# A nanobody against a Bacillota acetyl-CoA carboxylase

The surface this nanobody covers is largely helical and rich in acidic side chains, with serine, threonine and leucine set among them. It belongs to an acetyl-CoA carboxylase from Bacillota, and the sequence shown may be a single domain of that protein.

Target sequence: MDKAWNKENESEKICERIKRYFTNRWRTRYWVSVVYYEPEHGYNLFLNIQPRNAYSRSIPIARLADCDYSELLDIITDVRQTYHFTLNYLNFPDDQVRKMRRNFR

Starting nanobody: QLQLVESGGGLVQAGGSLRLSCTASGSSFQMGWFRQGPGKEREFVASIRWYSGTTYYADSVKGRFTISRDNAKNTLYLQMNSLKSEDTAVYYCAAERRTPSGRFYAHWGKGTRVTVSS

Predicted structure:
């Protein structure tokens, strides 16, 4: 069995990409979008950056093909030990959104 | 601060079984068991990802030991079967921590002693 990504390695890559773009600038909002992508049976993650009075910028930080829900939870848990961003969930079934919000406040 | 408390160690005859438990005060990305035998360095035994349940084992214990967890109780288990004298060691529960500078097993219990007699 061959996965395009490695959970331990991918968390490291995600943190490195966030580090490149997260400068903690004054009056700037940062949050992470977690997008379910059915054709690949997985998730895409984006870092959103929005300076005050400006449009947001979305930076792709992960493409997790063939990634089940519990593997996603492990990755998010690992990343949030370093970067505790607000999470936004897109294209998730409603029951999974509720579970995600309980796990990651 | 994450705290880990092991239990379940004891004296057992070769070929016997024991189950170790480790209660954690919180969750972690990855938890595991290490052991230190007499006159030896601490060595990896087994680990498990908290949500997916993906497991990893040292070659010396594969097929004999089973790691598991109960997320509702924040408890990690190690079922040890077909015990051998070389399994005699103090067994430590450990939890991995990630920081911007790296990842390592940062949280350790005090250990529980397992003695396997012939």
């Amino acid at each position: 069995m061959d996965k395009a990504w490695n959970k331990e390695n991918e968390s490291e890559k995600i943190c490195e990409r966030i580090k490149r773009y997260f400068t903690n600038r004054w009056r700037t909002r940062y949050w992470v979008s977690v997008v379910y992508y059915e054709p690949e049976h997985g998730y895409n993650l984006f870092l959103n950056i929005q300076p005050r009075n400006a449009y947001s910028r979305s930076i792709p930080i992960a493409r997790l093909a063939d990634c089940d829900y519990s593997e996603l939870l492990d990755i998010i848990t690992d990343v949030r030990q370093t970067y505790h961003f607000t999470l936004n969930y897109l294209n998730f079934p409603d029951d999974q959104v509720r579970k995600m919000r309980r796990n990651f406040r | 601060q994450l705290q880990l408390v092991e239990s379940g160690g004891g004296l057992v005859q070769a070929g016997g079984s024991l189950r170790l438990s480790c209660t954690a005060s919180g969750s972690s990305f990855q938890m595991g068991w290490f052991r230190q035998g007499p006159g030896k360095e601490r060595e990896f035994v087994a680990s498990i990802r908290w949500y997916s349940g993906t497991t990893y084992y040292a070659d010396s214990v594969k097929g004999r030991f089973t790691i598991s967890r109960d997320n509702a109780k924040n408890t990690l288990y190690l079922q040890m079967n077909s015990l051998k004298s070389e399994d005699t060691a103090v067994y430590y529960c450990a939890a991995e921590r990630r920081t911007p500078s790296g990842r390592f097993y940062a949280h350790w219990g005090k250990g529980t002693r397992v003695t396997v007699s012939s």

Residues are numbered sequentially along each chain, without an antibody numbering scheme. All structures and binding effects described here are computed, and only experiment could confirm them.

At the start, binder F29, Y51 and S52 gather around target D74, while binder R98 and R103 form salt bridges with target D78. Each round makes one or more mutations in the best nanobody so far, called the incumbent, and is judged against it.

Round 1. S52E replaces a serine that lies against target E71 and hydrogen-bonds to target D74 through both backbone and side chain. Predicted affinity falls. The variant has no reliable modelled placement, but a longer, negative side chain would probably be repelled by these two acids, and it lacks the hydroxyl that donates a hydrogen bond.

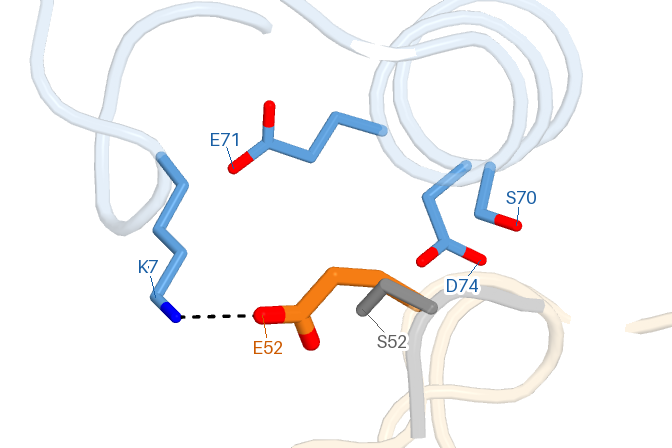
S52E near target K7, S70, E71 and D74, with the old side chain in gray, the new one in orange and target residues in blue. Each close-up shows one of several predicted models, with close polar atoms joined by dashes; a bond that most other predictions lack is treated as absent in the text.

Round 2. F29L exchanges the ring resting on target D74 and D78 for a branched aliphatic group. The variant ranks far lower, and its binding geometry is uncertain. Hydrophobicity alone seems insufficient here: in this arrangement, a flat ring may cover the helix in a way leucine cannot.

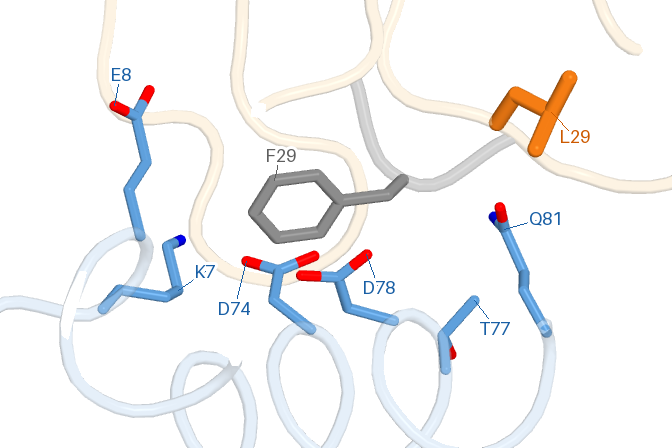
F29L laid onto the incumbent's pose, near target D74, T77, D78 and Q81.

Round 3. R49Y alters an arginine that only grazes target K7, E8 and D74. This design ranks lower, with no dependable structure for the complex. Such light contact explains little, although a positive charge may help near an acidic surface even without a steady salt bridge.

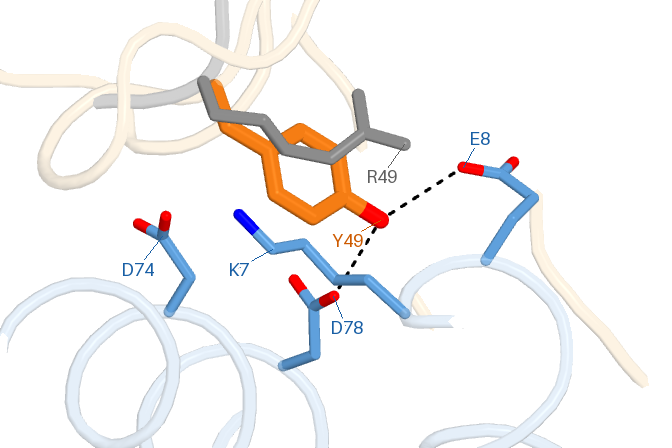
R49Y with target K7, E8, D74 and D78.

Round 4. Y51F removes the hydroxyl from a tyrosine that sits on target S70, L73 and D74 and makes a backbone hydrogen bond to the last of these. Predicted affinity is essentially unchanged, and the starting design stays. Phenylalanine keeps all those contacts, while binder R98 picks up target C15. The hydroxyl appears dispensable.

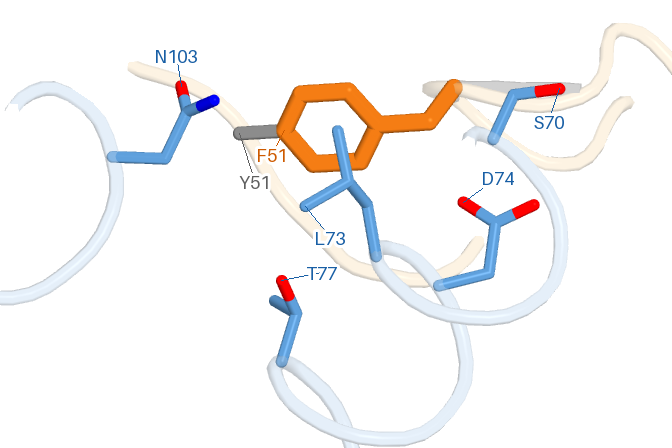
Y51F beside target S70, L73, D74 and T77.

Round 5. Y51H puts an imidazole in place of the same ring over target S70, L73 and D74. Predicted affinity falls, and the nanobody cannot be placed with confidence. Since phenylalanine is tolerated, the likely explanation is that histidine is too small or too polar for the patch around target L73.

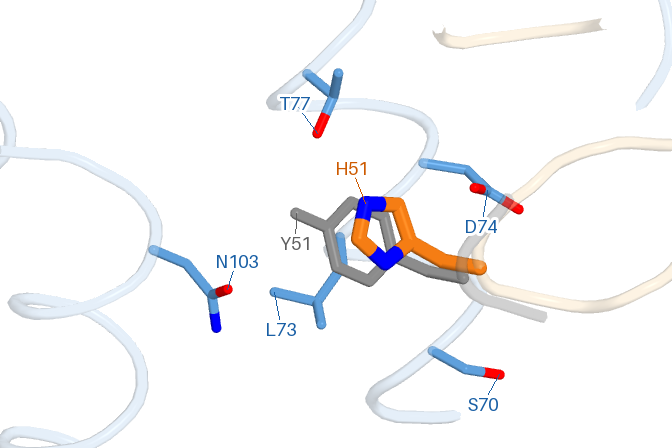
Y51H beside target S70, L73, D74 and T77.

Round 6. F104R changes a phenylalanine in the third binding loop that has no consistent target contact. The variant ranks higher and becomes the incumbent. The arginine forms a salt bridge with target E12 and a hydrogen bond to the backbone of target N6, packing against both. The nanobody also shifts: its Q30 and F34 meet target W5 and its F44 meets target D2, while its R98 leaves target S11 and E12 and its P100 leaves target T82. The gain plausibly reflects both the new charge pair and the wider contact with the target's N-terminal segment.

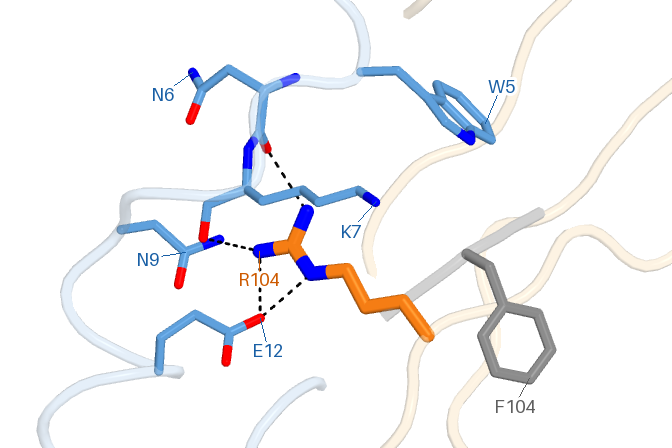
F104R near target W5, N6 and E12, with the old binder laid onto the new pose.

Round 7. R103L replaces an arginine that originally paired with target D78 but has no steady partner in the incumbent. The ranking hardly moves, and the mutation is not kept. Leucine finds no partner either, suggesting that the position matters little in this orientation. Contacts of binder F44 with target D2 and binder Y56 with target A4 disappear at no evident cost.

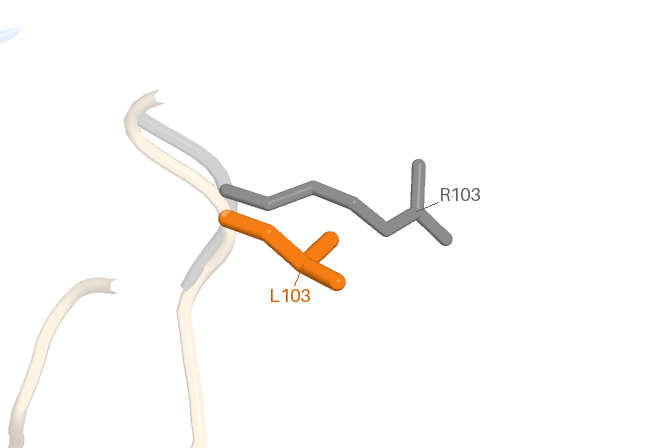
R103L, with no target residue near enough to draw.

Round 8. Y51V+Y56N+R98S shortens three side chains. Binder Y51 covers target S70, L73 and D74, binder Y56 touches target A4, and binder R98 forms a salt bridge with target D78 and a backbone hydrogen bond to target Q81. Predicted affinity falls sharply, leaving no trustworthy pose. Lost ring packing and a lost charge pair are both plausible causes, but their shares cannot be separated.

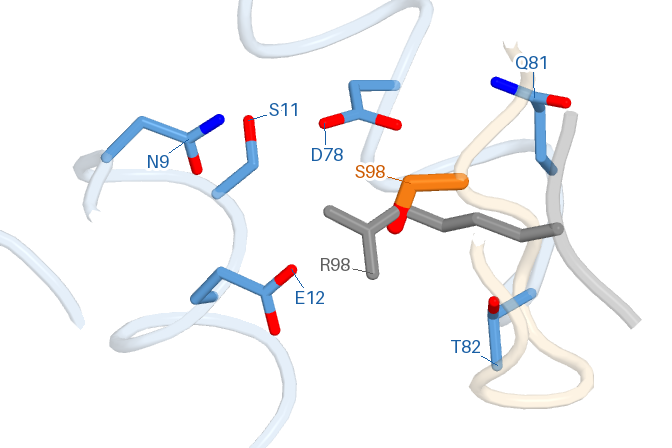
R98S laid onto the incumbent's pose, near target E12, D78, Q81 and T82.

Round 9. R104W substitutes an indole for the arginine that engages target N6 and E12. The design ranks far lower, and its contacts cannot be assigned. Tryptophan cannot form the salt bridge, and its rigid bulk may also fit poorly where the flexible arginine lies.

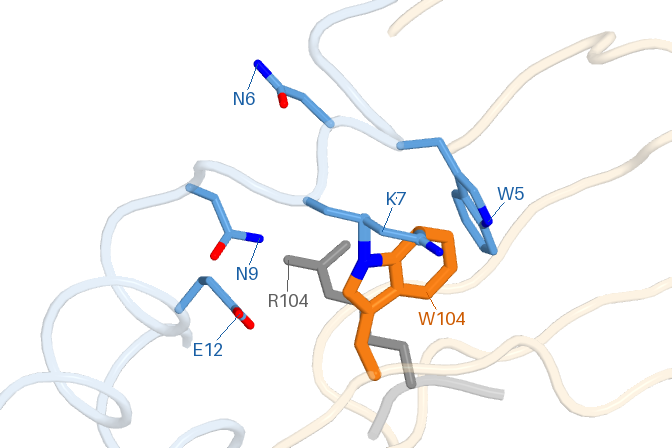
R104W with target W5, N6, K7 and E12.

Round 10. In S47M+Y56R+R98D, the outgoing serine touches target W5, the tyrosine target A4, and the arginine target D78 and Q81. A large fall in predicted affinity follows, with no reliable model of the complex. Aspartate near target D78 would probably turn attraction into repulsion, though either of the other mutations could contribute.

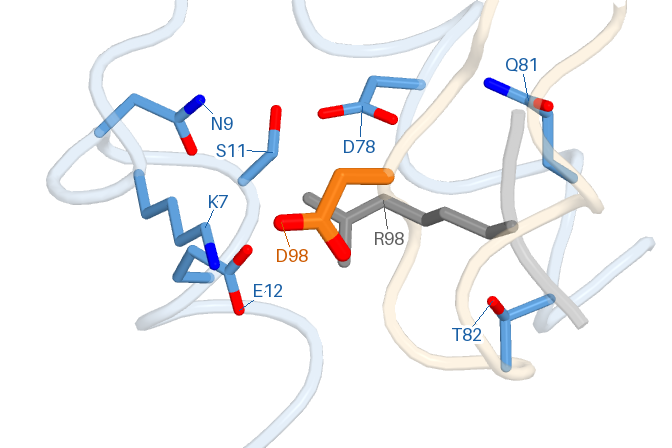
R98D laid onto the incumbent's pose, near target E12, D78 and Q81.

Round 11. W50H+S52Y+E96Y changes a tryptophan that brushes target D74, a serine that hydrogen-bonds to that aspartate beside target S70 and E71, and a glutamate lying against target W5. The combination ranks far lower. Its placement is unresolved; tyrosine may be too large for the serine's close approach to the helix, but no single mutation can be blamed.

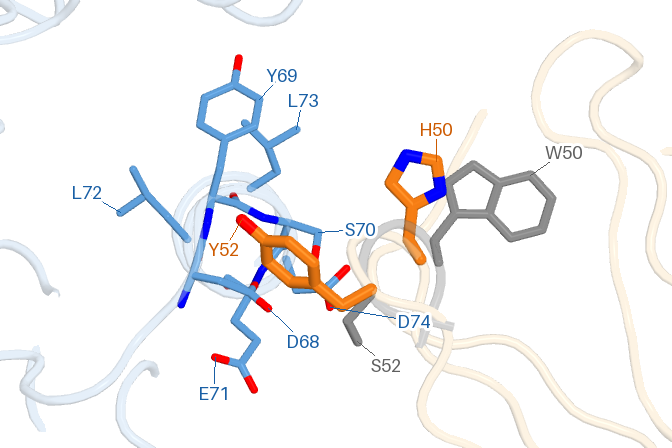
S52Y and W50H laid onto the incumbent's pose, near target S70, E71, L73 and D74.

Round 12. S101K adds a positive charge where serine makes only glancing contact with target T82. Predicted affinity holds level, so the incumbent stays. Lysine remains just as peripheral, although binder W50 gains a backbone hydrogen bond to target D74. Extra charge at this edge seems to offer little.

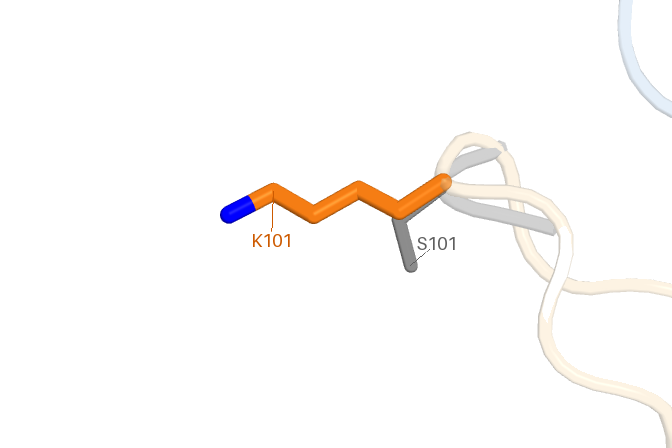
S101K, with no target residue close enough to show.

Round 13. E96P places proline at the base of the third binding loop, where glutamate rests against target W5. Predicted affinity rises, and the incumbent now carries E96P+F104R. Proline contacts target M1 as well as W5. Binder R104 also reaches target M1 and adds a salt bridge to target D78, and binder F34 meets target D2, while binder Q30, Y56 and R98 each lose some packing. Removing a negative charge near an acidic target, adding a nonpolar ring and restraining the loop may all help.

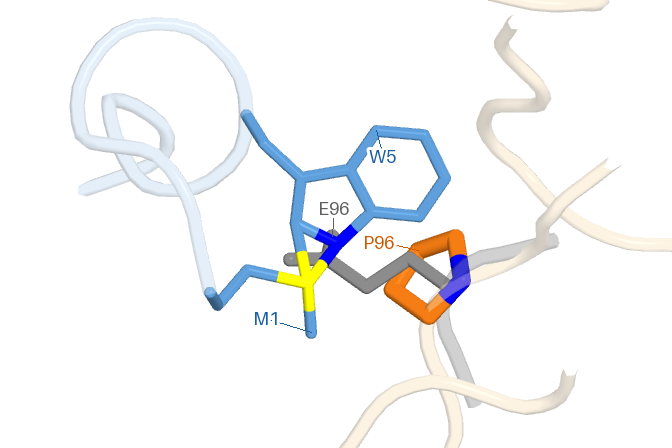
E96P beside target M1 and W5.

Round 14. F29K puts lysine in place of the ring that now spans target D74, T77 and D78. The variant ranks lower. Lysine touches only target T77 and pairs with neither acid. Binder R49 engages target D74 and D78, but binder R98 loses its bridge to the latter, and binder S47 and R104 lose target W5 and M1, respectively. The new interactions apparently fail to repay these losses.

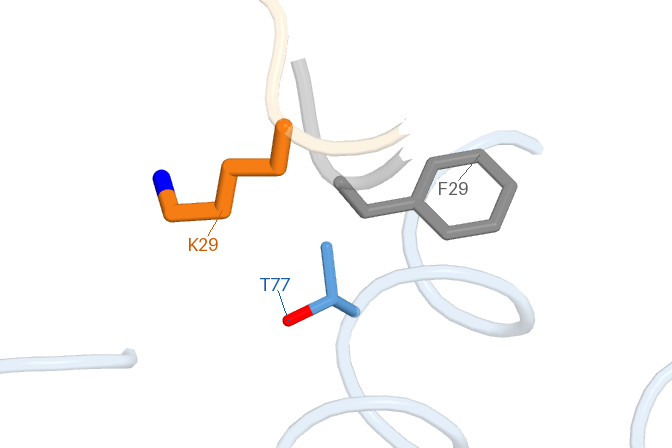
F29K beside target T77, with the old binder laid onto the new pose.

Round 15. R49Y+W50T+Y51V rewrites part of the second binding loop. Here the arginine pairs with target E8, both aromatic residues make backbone hydrogen bonds to target D74, and the tyrosine covers target S70, L73, D74 and T77. Predicted affinity falls steeply, and no convincing pose emerges. This agrees with the earlier costs of R49Y and Y51H, although the individual effects are not isolated here.

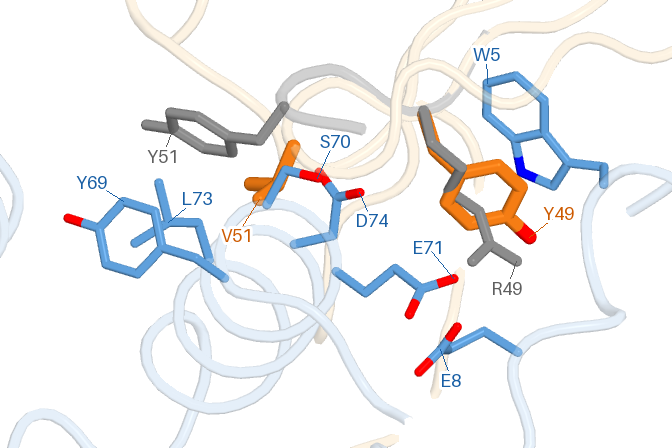
Y51V and R49Y laid onto the incumbent's pose, near target E8, S70, L73 and D74.

Round 16. G32R introduces a long side chain at a glycine that scarcely reaches target W5. It ranks far below the incumbent. The arginine does form a salt bridge with target E8, but the nanobody moves: although its R49 gains contact with target D74, its F29 loses that residue and its F34 loses target D2 and W5. Glycine probably leaves room for packing that is worth more than the added charge pair.

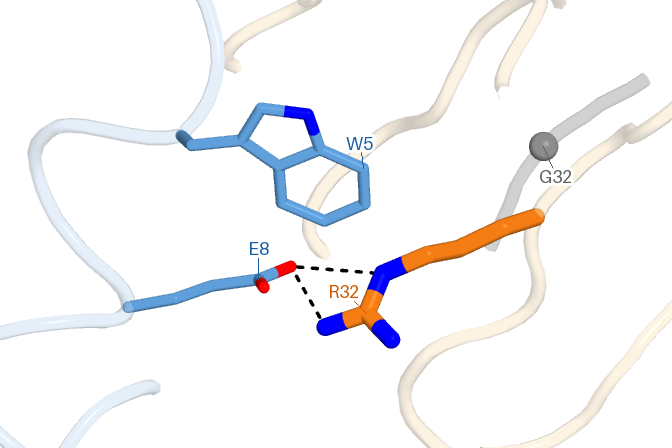
G32R with target W5 and E8.

Round 17. P96S replaces the proline lying against target M1 and W5 with a small polar residue. Predicted affinity falls a long way, and the bound arrangement becomes uncertain. Because serine is also uncharged, proline's advantage over glutamate probably involves its ring packing or backbone restraint, beyond simple removal of charge.

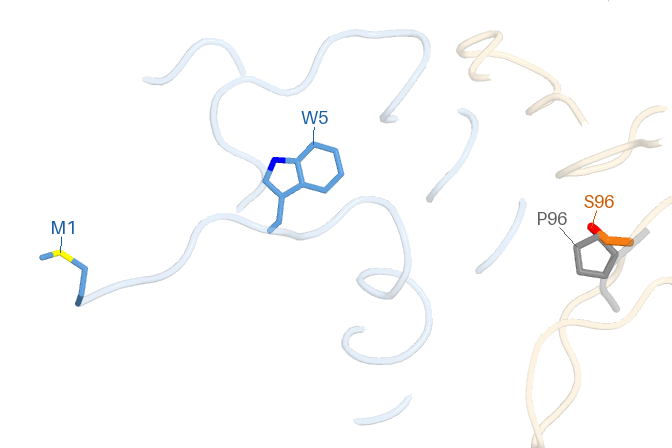
P96S beside target M1 and W5.

Round 18. F29K+R98V+R104F changes the ring on target D74, T77 and D78, together with two arginines that each bridge to target E12 and D78. Binder R98 also contacts target Q81, and binder R104 target M1. The combination ranks higher and becomes the incumbent. In a shifted pose, binder V98 packs against target S11, E12 and D78, with backbone hydrogen bonds to target Q81 and T82. Binder K29 touches only target T77, and the restored F104 has no steady contact. Binder R49 gains target K7, D74 and D78, while binder F34 and S47 leave target W5. Valine may fit compactly between the helices while other arginines take over the charge pairing. Since F29K alone ranks lower and R104F undoes an earlier gain, the effects seem to depend on context, and no one mutation can be credited.

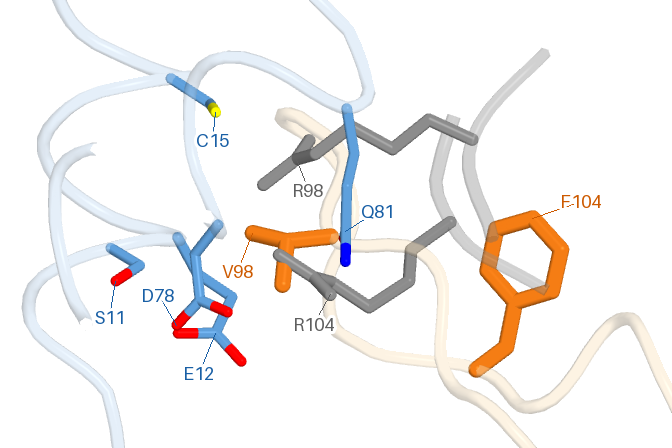
R98V and R104F with target S11, E12, C15, D78 and Q81, the old binder laid onto the new pose.

The best design overall is that of round 18, which differs from the start by F29K+E96P+R98V. It ranks far higher than the starting nanobody, and its interface is predicted with moderate confidence.

Final nanobody: QLQLVESGGGLVQAGGSLRLSCTASGSSKQMGWFRQGPGKEREFVASIRWYSGTTYYADSVKGRFTISRDNAKNTLYLQMNSLKSEDTAVYYCAAPRVTPSGRFYAHWGKGTRVTVSS

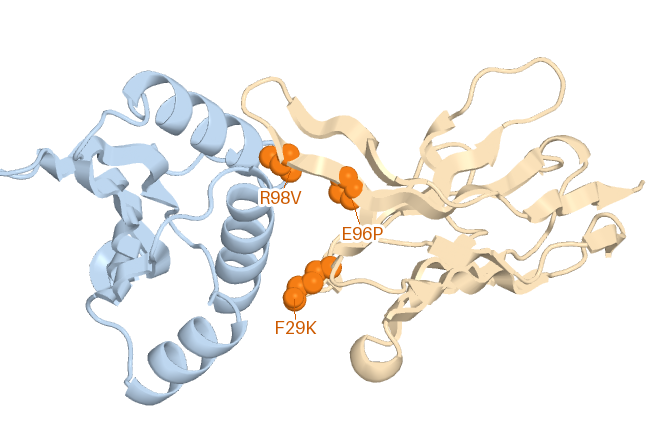
The whole final complex, with the target in pale blue, the binder in pale orange and the side chains that differ from the start as orange spheres.

The predictions favor a binder that holds the helix around target D74 with its second loop. Binder position 51 suits tyrosine or phenylalanine, lying over target S70 and L73, and position 52 suits a small hydrogen-bonding serine. Positive charge is favored where it meets the target's acids: in the final model, binder R49 pairs with target D78, and binder R103 with target E12 and D78.

In the third loop, the predictions favor proline at 96. The final model also has binder R97 and V98 hydrogen-bonding to target Q81, and binder P100 resting on target C15, K19 and Y83. Binder positions 29, 98 and 104 are best chosen together: phenylalanine, arginine and arginine suit one orientation, while lysine, valine and phenylalanine suit the higher-ranked one.

The substitutions to avoid, each disfavored in the design where it is tested, are glutamate at binder position 52, histidine at 51, tyrosine at 49, leucine at 29, serine at 96, tryptophan at 104 and arginine at 32. On this acidic surface, an added salt bridge is not predicted to pay if it costs too much of the surrounding packing.